Side-chain preferences at a nanobody interface with a Mumia monooxygenase

The surface that the binder covers on the antibiotic biosynthesis monooxygenase from Mumia is largely helical, with a neighbouring loop and strand. It offers hydrophobic side chains, small residues that leave the backbone accessible, and a charged residue near each end of the helical stretch. The binder is a nanobody of 118 residues, and numbering runs sequentially along each chain instead of following an antibody scheme. All structures and binding changes described here are computed predictions, not measurements.

Target sequence: MVVRRCFAQVTLPLSVARVPLPDNGAARRSRARRSPMTINVVALFTVKEGEGPAFESAIATARPAMLAQEGCERYDLQRRVDDDAAYVLLEAYASGDALRQHGSSAEFTELVAAVTDLLAEPMEVLLLRPVGDQQG

Starting nanobody: QVQLVESGGGLVRPGGSLRLSCAASGSLSDLLVVGWYRQAPGKQRELVARITDRGDTLYADSVKGRFTISRDNAKNAVYLQMNSLKPEDTAVYYCNARRIGDTMTFYWGQGTQVTVSS

Predicted complex (target, then binder):
Amino acid sequence: MVVRRCFAQVTLPLSVARVPLPDNGAARRSRARRSPMTINVVALFTVKEGEGPAFESAIATARPAMLAQEGCERYDLQRRVDDDAAYVLLEAYASGDALRQHGSSAEFTELVAAVTDLLAEPMEVLLLRPVGDQQG
Amino acid sequence: QVQLVESGGGLVRPGGSLRLSCAASGSLSDLLVVGWYRQAPGKQRELVARITDRGDTLYADSVKGRFTISRDNAKNAVYLQMNSLKPEDTAVYYCNARRIGDTMTFYWGQGTQVTVSS
Repeated sequence: MVVRRCFAQVTLPLSVARVPLPDNGAARRSRARRSPMTINVVALFTVKEGEGPAFESAIATARPAMLAQEGCERYDLQRRVDDDAAYVLLEAYASGDALRQHGSSAEFTELVAAVTDLLAEPMEVLLLRPVGDQQG
Repeated sequence: QVQLVESGGGLVRPGGSLRLSCAASGSLSDLLVVGWYRQAPGKQRELVARITDRGDTLYADSVKGRFTISRDNAKNAVYLQMNSLKPEDTAVYYCNARRIGDTMTFYWGQGTQVTVSS
């Protein structure tokens, strides 16, 4: 069964919280929307020797709050097959505005504090848009 | 490239005040968030305060009511006013910034020492 890996359930419009629909007019709603385009994120981490469990715990602890943020559709930590100290965080956001709200959020700010000293080098972040209708 | 330079640290007695400054080499308006973190010897780095490009602030519970973060885009600087300082506030204080553009980039200052002692 492959439906559980279907990114559409994480990024499907039905699971995307509509920006507060009961506002006072279509014109204001149209003006408020910037882009409905998904932003996929790949964050790359190299963790200090022996700090893997602490890093994994920090991400796991933060993850429910990240997924609760409006427009945050994916927040999945992966370990590289070829290097136990190397991790990739797979993220998806419903819009550029959702990504910016995540990046300024209290939850992300606190995660930065929790993980910065566990990293052997600064994280790298790739911001990606799907090509055509291929979900990320 | 953005460079962050902290200043204003030093030695102060309990109950005293210090004002930290974080000067950016690039425009502050390009930065989504600027903030202060601190790290005492042997302890985990912790958030102190941060301010967003829209002026929203966040404070650690341990400093609420004593510390104030502010942003002055004309001077291209972020300030941390620290009042009613306690020995527990002793740490190296780091400025941090986040930019979103075609990637997300993090910048850290080198840190400034704050020591609160009799």

In the starting model, the binder's framework residues Y37, L47 and W108 lie against target T109, V112, A113 and T116, while its Q39 and R45 engage target D117. CDR1 and CDR2 cover the target from R100 to T109, and CDR3 reaches across target F108 to M123 and V125. Each variant is made from, and compared with, the best design so far, called the incumbent.

Once R54D+G101D+F106L is made, the binder is predicted to grip the target more loosely than the starting design does. In CDR3, L106 keeps target M123 but trades target F108 for V112. Binder position 54 still has no stable partner, and position 101 still only grazes target L127. The pose shifts, moving binder L32 from target G103 and S104 to R100 and parting binder I100 from target L99. No single swap can be blamed, and none is kept.

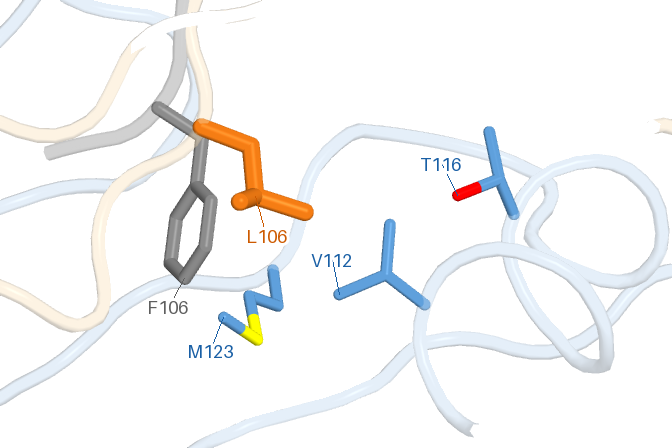
F106L near target V112, T116 and M123, with the old binder overlaid on the new pose, the old side chain gray, the new one orange and target residues blue. Only one of the repeated predictions is pictured each time, with dashes for its possible hydrogen bonds; the text follows the consensus of the predictions, so the two can differ.

R98E is expected to strengthen the complex with the target. The CDR3 arginine hydrogen-bonds to target T109 and the backbone of G103, whereas glutamate makes neither bond and simply rests against target G103 and F108. Binder I100 also loses target L99. These contacts do not explain the gain, though a long, positively charged side chain may cost more to accommodate here than its hydrogen bonds repay. R98E is carried forward.

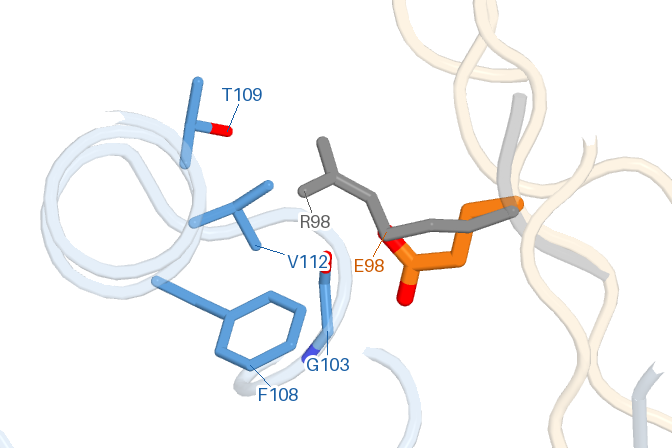
R98E among target G103, F108, T109 and V112.

Next to the incumbent, the R50I+L58W variant is predicted to bind far worse. In the incumbent's CDR2, R50 hydrogen-bonds to the backbone of target S104, and L58 lies on target A106. Isoleucine cannot supply that bond, and tryptophan may crowd the small alanine site. Both explanations are inferences, because the variant cannot be placed reliably on the target. It is discarded.

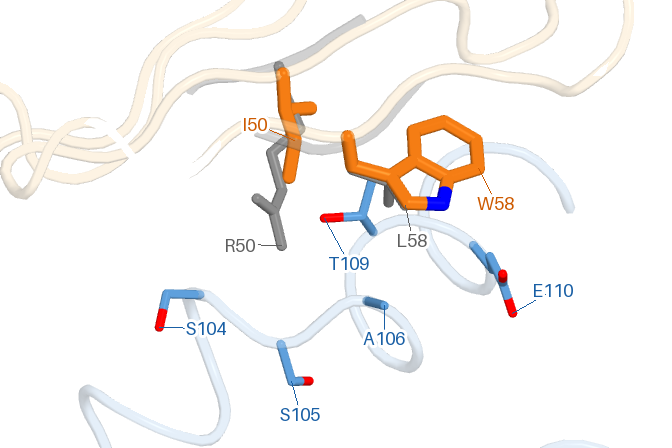
R50I+L58W overlaid on the earlier pose, near target S104, A106 and T109.

The S29A+E98L+M104Y variant, set against the incumbent, is modelled as a roughly equivalent binder. In CDR3, tyrosine 104 gives up methionine's contact with target F108, keeps V125 and adds L99, M123 and L127. Binder L98 retains target G103 but not F108, and position 29 in CDR1 has no lasting contact. Binder I100 regains target L99, while binder T103 loses its hydrogen bond to the backbone of target V125. Gains and losses may cancel, and the incumbent stays.

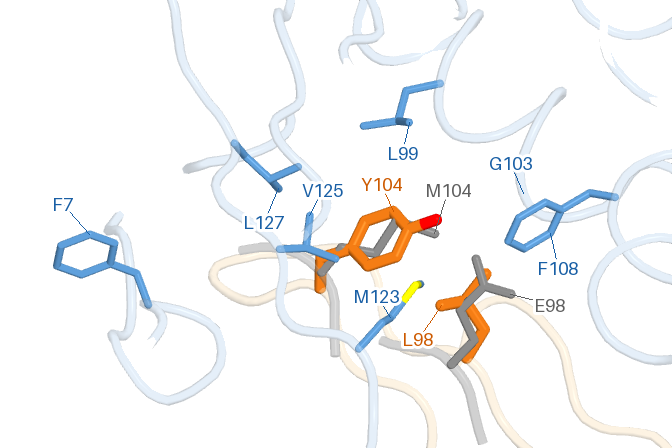
E98L+M104Y beside target L99, G103, F108, M123, V125 and L127.

With L32E+V33D+Y107M in place, the computed grip is far looser than the incumbent's. In CDR1, L32 normally covers target R100, G103 and S104, and V33 also meets that serine, while binder Y107 has no regular partner. No dependable pose emerges. Two adjacent carboxylates may be too costly to strip of water, even with target R100 nearby, and the swaps are dropped.

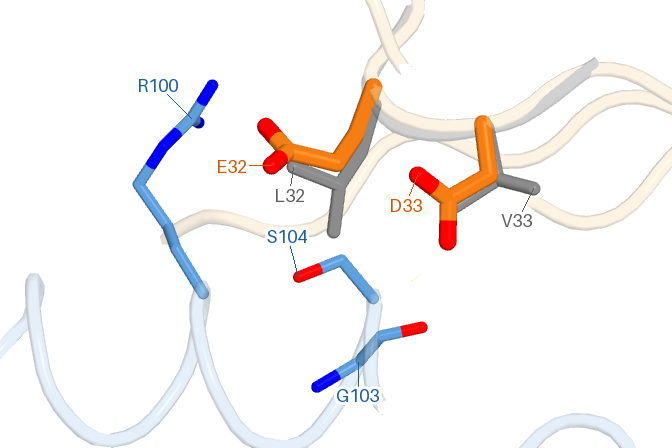
L32E+V33D overlaid on the earlier pose, near target R100, G103 and S104.

R99F+F106S is expected to weaken the complex greatly. Binder R99 has no persistent contact, but binder F106 sits against target F108 and M123. A small, polar serine would probably leave that hydrophobic patch poorly covered, although the swap at 99 could also disturb CDR3. The model leaves the binding geometry unresolved, and the incumbent stands.

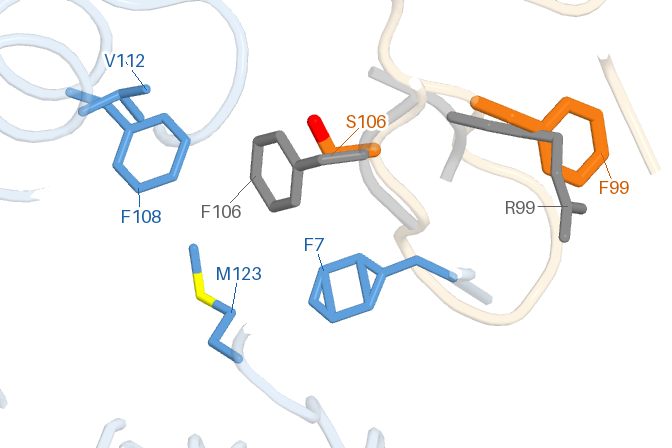
R99F+F106S overlaid on the earlier pose, near target F108, V112 and M123.

Compared with the incumbent, the L32W+L58I+I100V variant binds far worse in the prediction. The swaps alter one contact residue in each CDR: binder L32 on target R100, G103 and S104, binder L58 on target A106, and binder I100 on target R100. All remain hydrophobic, which suggests that size and branching matter too, but the pose is too uncertain to locate the problem. None is retained.

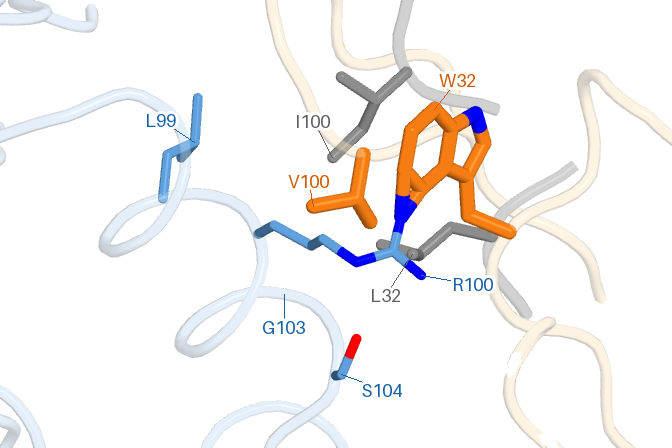
L32W+I100V beside target L99, R100, G103 and S104.

The R50K+R54S+T103D variant, set against the incumbent, is a much weaker predicted binder. Binder R50 and T103 hydrogen-bond to the target backbone at S104 and V125 respectively, whereas binder R54 has no fixed partner. Lysine keeps arginine's charge without its reach or geometry, and aspartate lacks threonine's hydroxyl donor. Both bonds may therefore suffer, though there is no trustworthy structure to check. The variant is set aside.

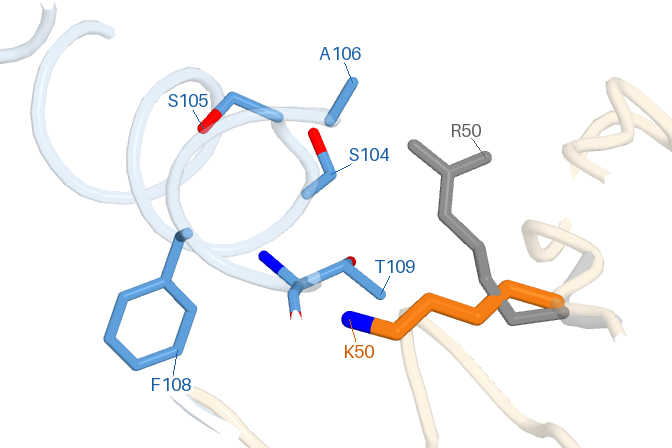
R50K overlaid on the earlier pose, near target S104, A106 and T109.

Once T52D+M104L is made, the binder is expected to hold the target far more loosely, and the pair is not kept. T52 in CDR2 only brushes target S104, while M104 in CDR3 lies against target F108 and V125. A new charge at the rim of the interface could be responsible, as could leucine's shorter, branched shape. The variant has no well-defined placement to inspect.

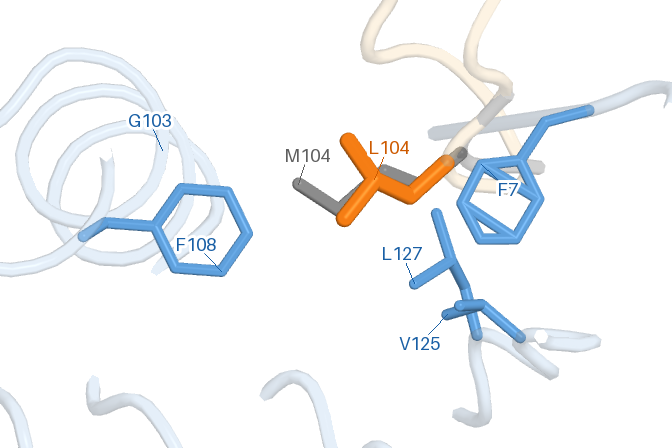
M104L overlaid on the earlier pose, near target F108, V125 and L127.

D53N is predicted to weaken the complex. Neither the incumbent's aspartate nor the new asparagine holds a consistent contact from this CDR2 position, and binder I100 even regains target L99, so the contacts do not account for the loss. Binder D53 does form a salt bridge with target R100 in the starting model, however, suggesting an attraction that a neutral amide would forfeit. The aspartate stays.

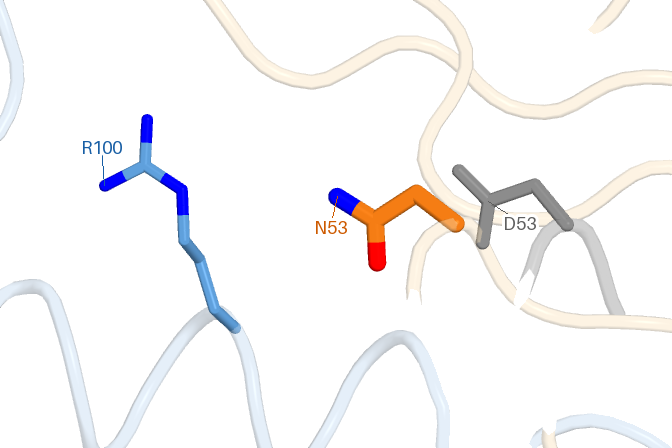
D53N beside target R100.

Next to the incumbent, the L58D+G101E+F106Y variant is computed to bind far worse. It puts a charge where binder L58 meets target A106, another where binder G101 skims target L127, and a hydroxyl on the ring facing target F108 and M123. Each adds polarity against a nonpolar surface, a plausible penalty, although no reliable pose is available. The incumbent is unchanged.

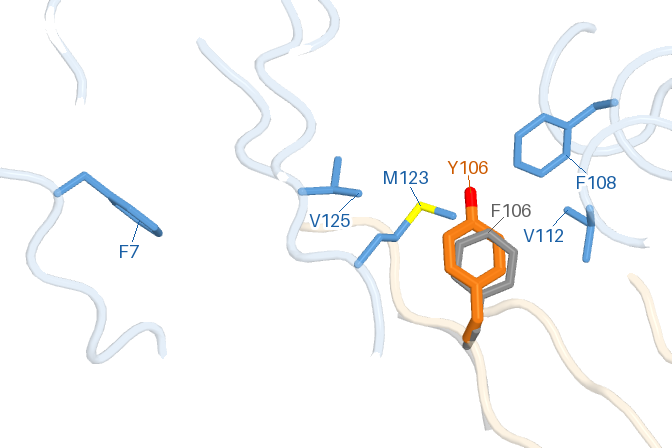
F106Y among target F108, V112, M123 and V125.

The D53F+Y107W variant, set against the incumbent, is modelled as a far weaker binder and is rejected. Neither binder position has a stable contact in the incumbent, and the variant's placement is uncertain, so contacts offer no explanation. Losing the negative charge at 53 may contribute, as with D53N, and so may the added aromatic bulk.

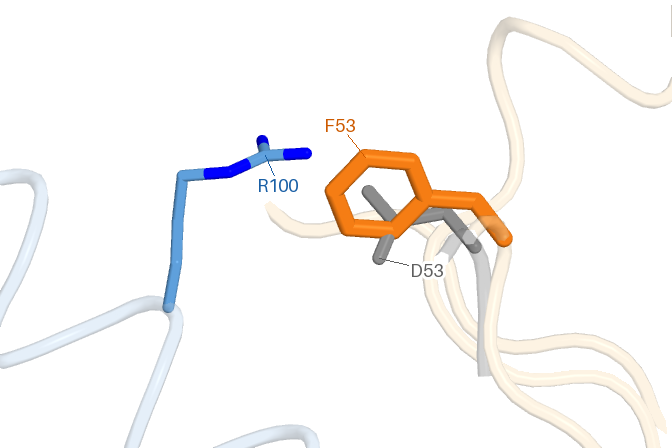
D53F overlaid on the earlier pose, near target R100.

Once S29A+F106L is made, the binder is predicted to grip more tightly than the incumbent does. Binder L106 again exchanges target F108 for V112 while keeping M123, and binder A29 has no lasting contact. Elsewhere, framework Q44 settles against target A113 and A114, binder I100 recovers target L99, and binder E98 leaves target F108. The smaller leucine may let the nanobody seat better, although its effect is not separated from that of S29A. Both swaps join R98E.

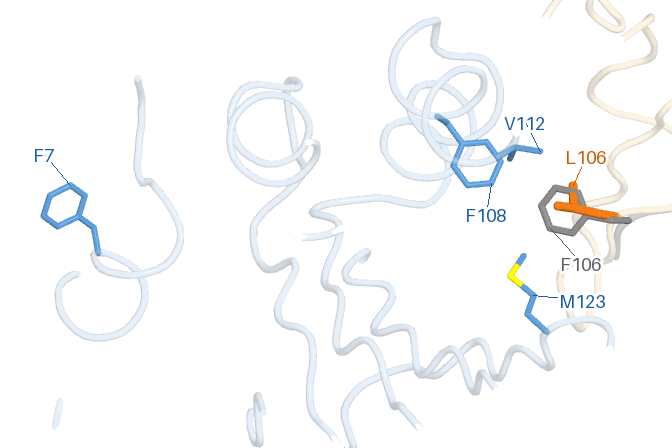
F106L among target F7, F108, V112 and M123.

I100Q+G101Y is expected to weaken the complex. In CDR3, isoleucine's packing against target L99 gives way to a glancing contact between glutamine and target R100, while the tyrosine only skims target A17 and L127. The pose moves, and binder R45 and R50 gain hydrogen bonds to target D117 and T109 respectively. However, binder Q44 loses target A113 and A114, and binder T103 loses its bond to target V125. The loop may need isoleucine's hydrophobicity, glycine's flexibility or both, and it keeps these residues.

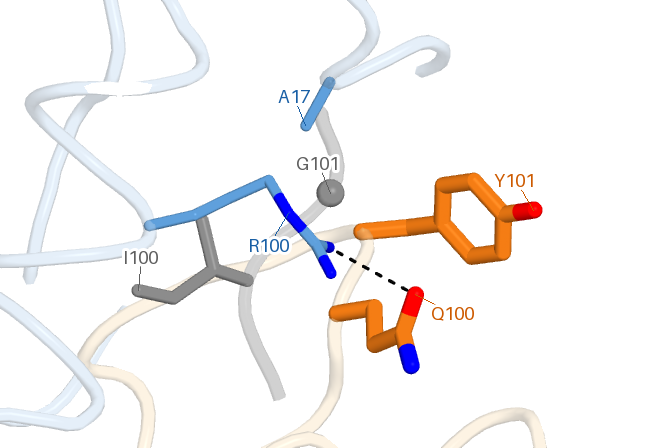
I100Q+G101Y near target A17 and R100, with the old binder overlaid on the new pose.

Next to the incumbent, the R54D+E98L+M104L variant is predicted to bind better. Binder L98 touches target G103 as glutamate does, but without a charge, and binder D54 remains without a stable partner. Binder L104 keeps target V125 and releases F108 and M123, both of which binder L106 now covers. Binder L32 loses target G103. A less polar CDR3 face may help, but credit cannot be divided among the swaps, and all are kept. In hindsight, suspicion for the earlier losses involving R54D and M104L falls on G101D and T52D, although the backgrounds differ.

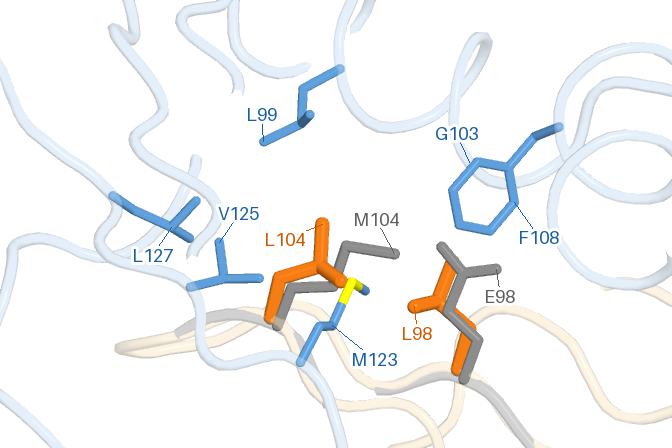
E98L+M104L beside target G103, F108, M123 and V125.

The best design overall is thus S29A+R54D+R98L+M104L+F106L relative to the start. It is predicted to bind far better than the starting nanobody, and its interface is modelled with confidence.

Final nanobody: QVQLVESGGGLVRPGGSLRLSCAASGSLADLLVVGWYRQAPGKQRELVARITDDGDTLYADSVKGRFTISRDNAKNAVYLQMNSLKPEDTAVYYCNALRIGDTLTLYWGQGTQVTVSS

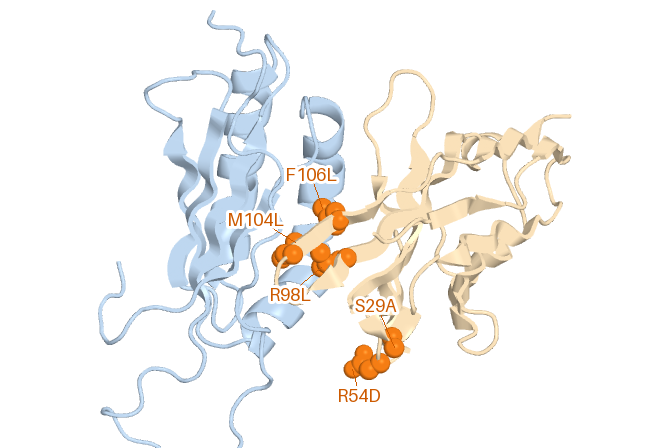
The whole final complex, with the target pale blue, the binder pale orange and side chains that differ from the start as orange spheres.

Taken together, the predictions favor medium-sized aliphatic side chains in CDR3: L98 on target G103, I100 on target L99, L104 on target V125, and L106 on target F108, V112 and M123. Binder L32, V33 and L58 extend this packing over target R100, S104 and A106. The favored polar anchors are binder R50 and T103, which bond to the target backbone at S104 and V125, and binder D53, which again forms a salt bridge with target R100 in the final model. The framework supplies packing through Y37, L47 and W108 and holds target D117 through Q39 and R45, though alternatives there are untested.

The clearest things to avoid in the binder, each isolated by a single swap, are arginine at 98 and neutralizing D53. Combined swaps argue more tentatively against acids at 32, 33, 52 and 58, tryptophan at 32 or 58, polar groups at 100 or 106, and replacing R50, G101 or T103. In these predictions, the target favors a compact hydrophobic fit, framed by a few well-placed polar bonds, over added bulk.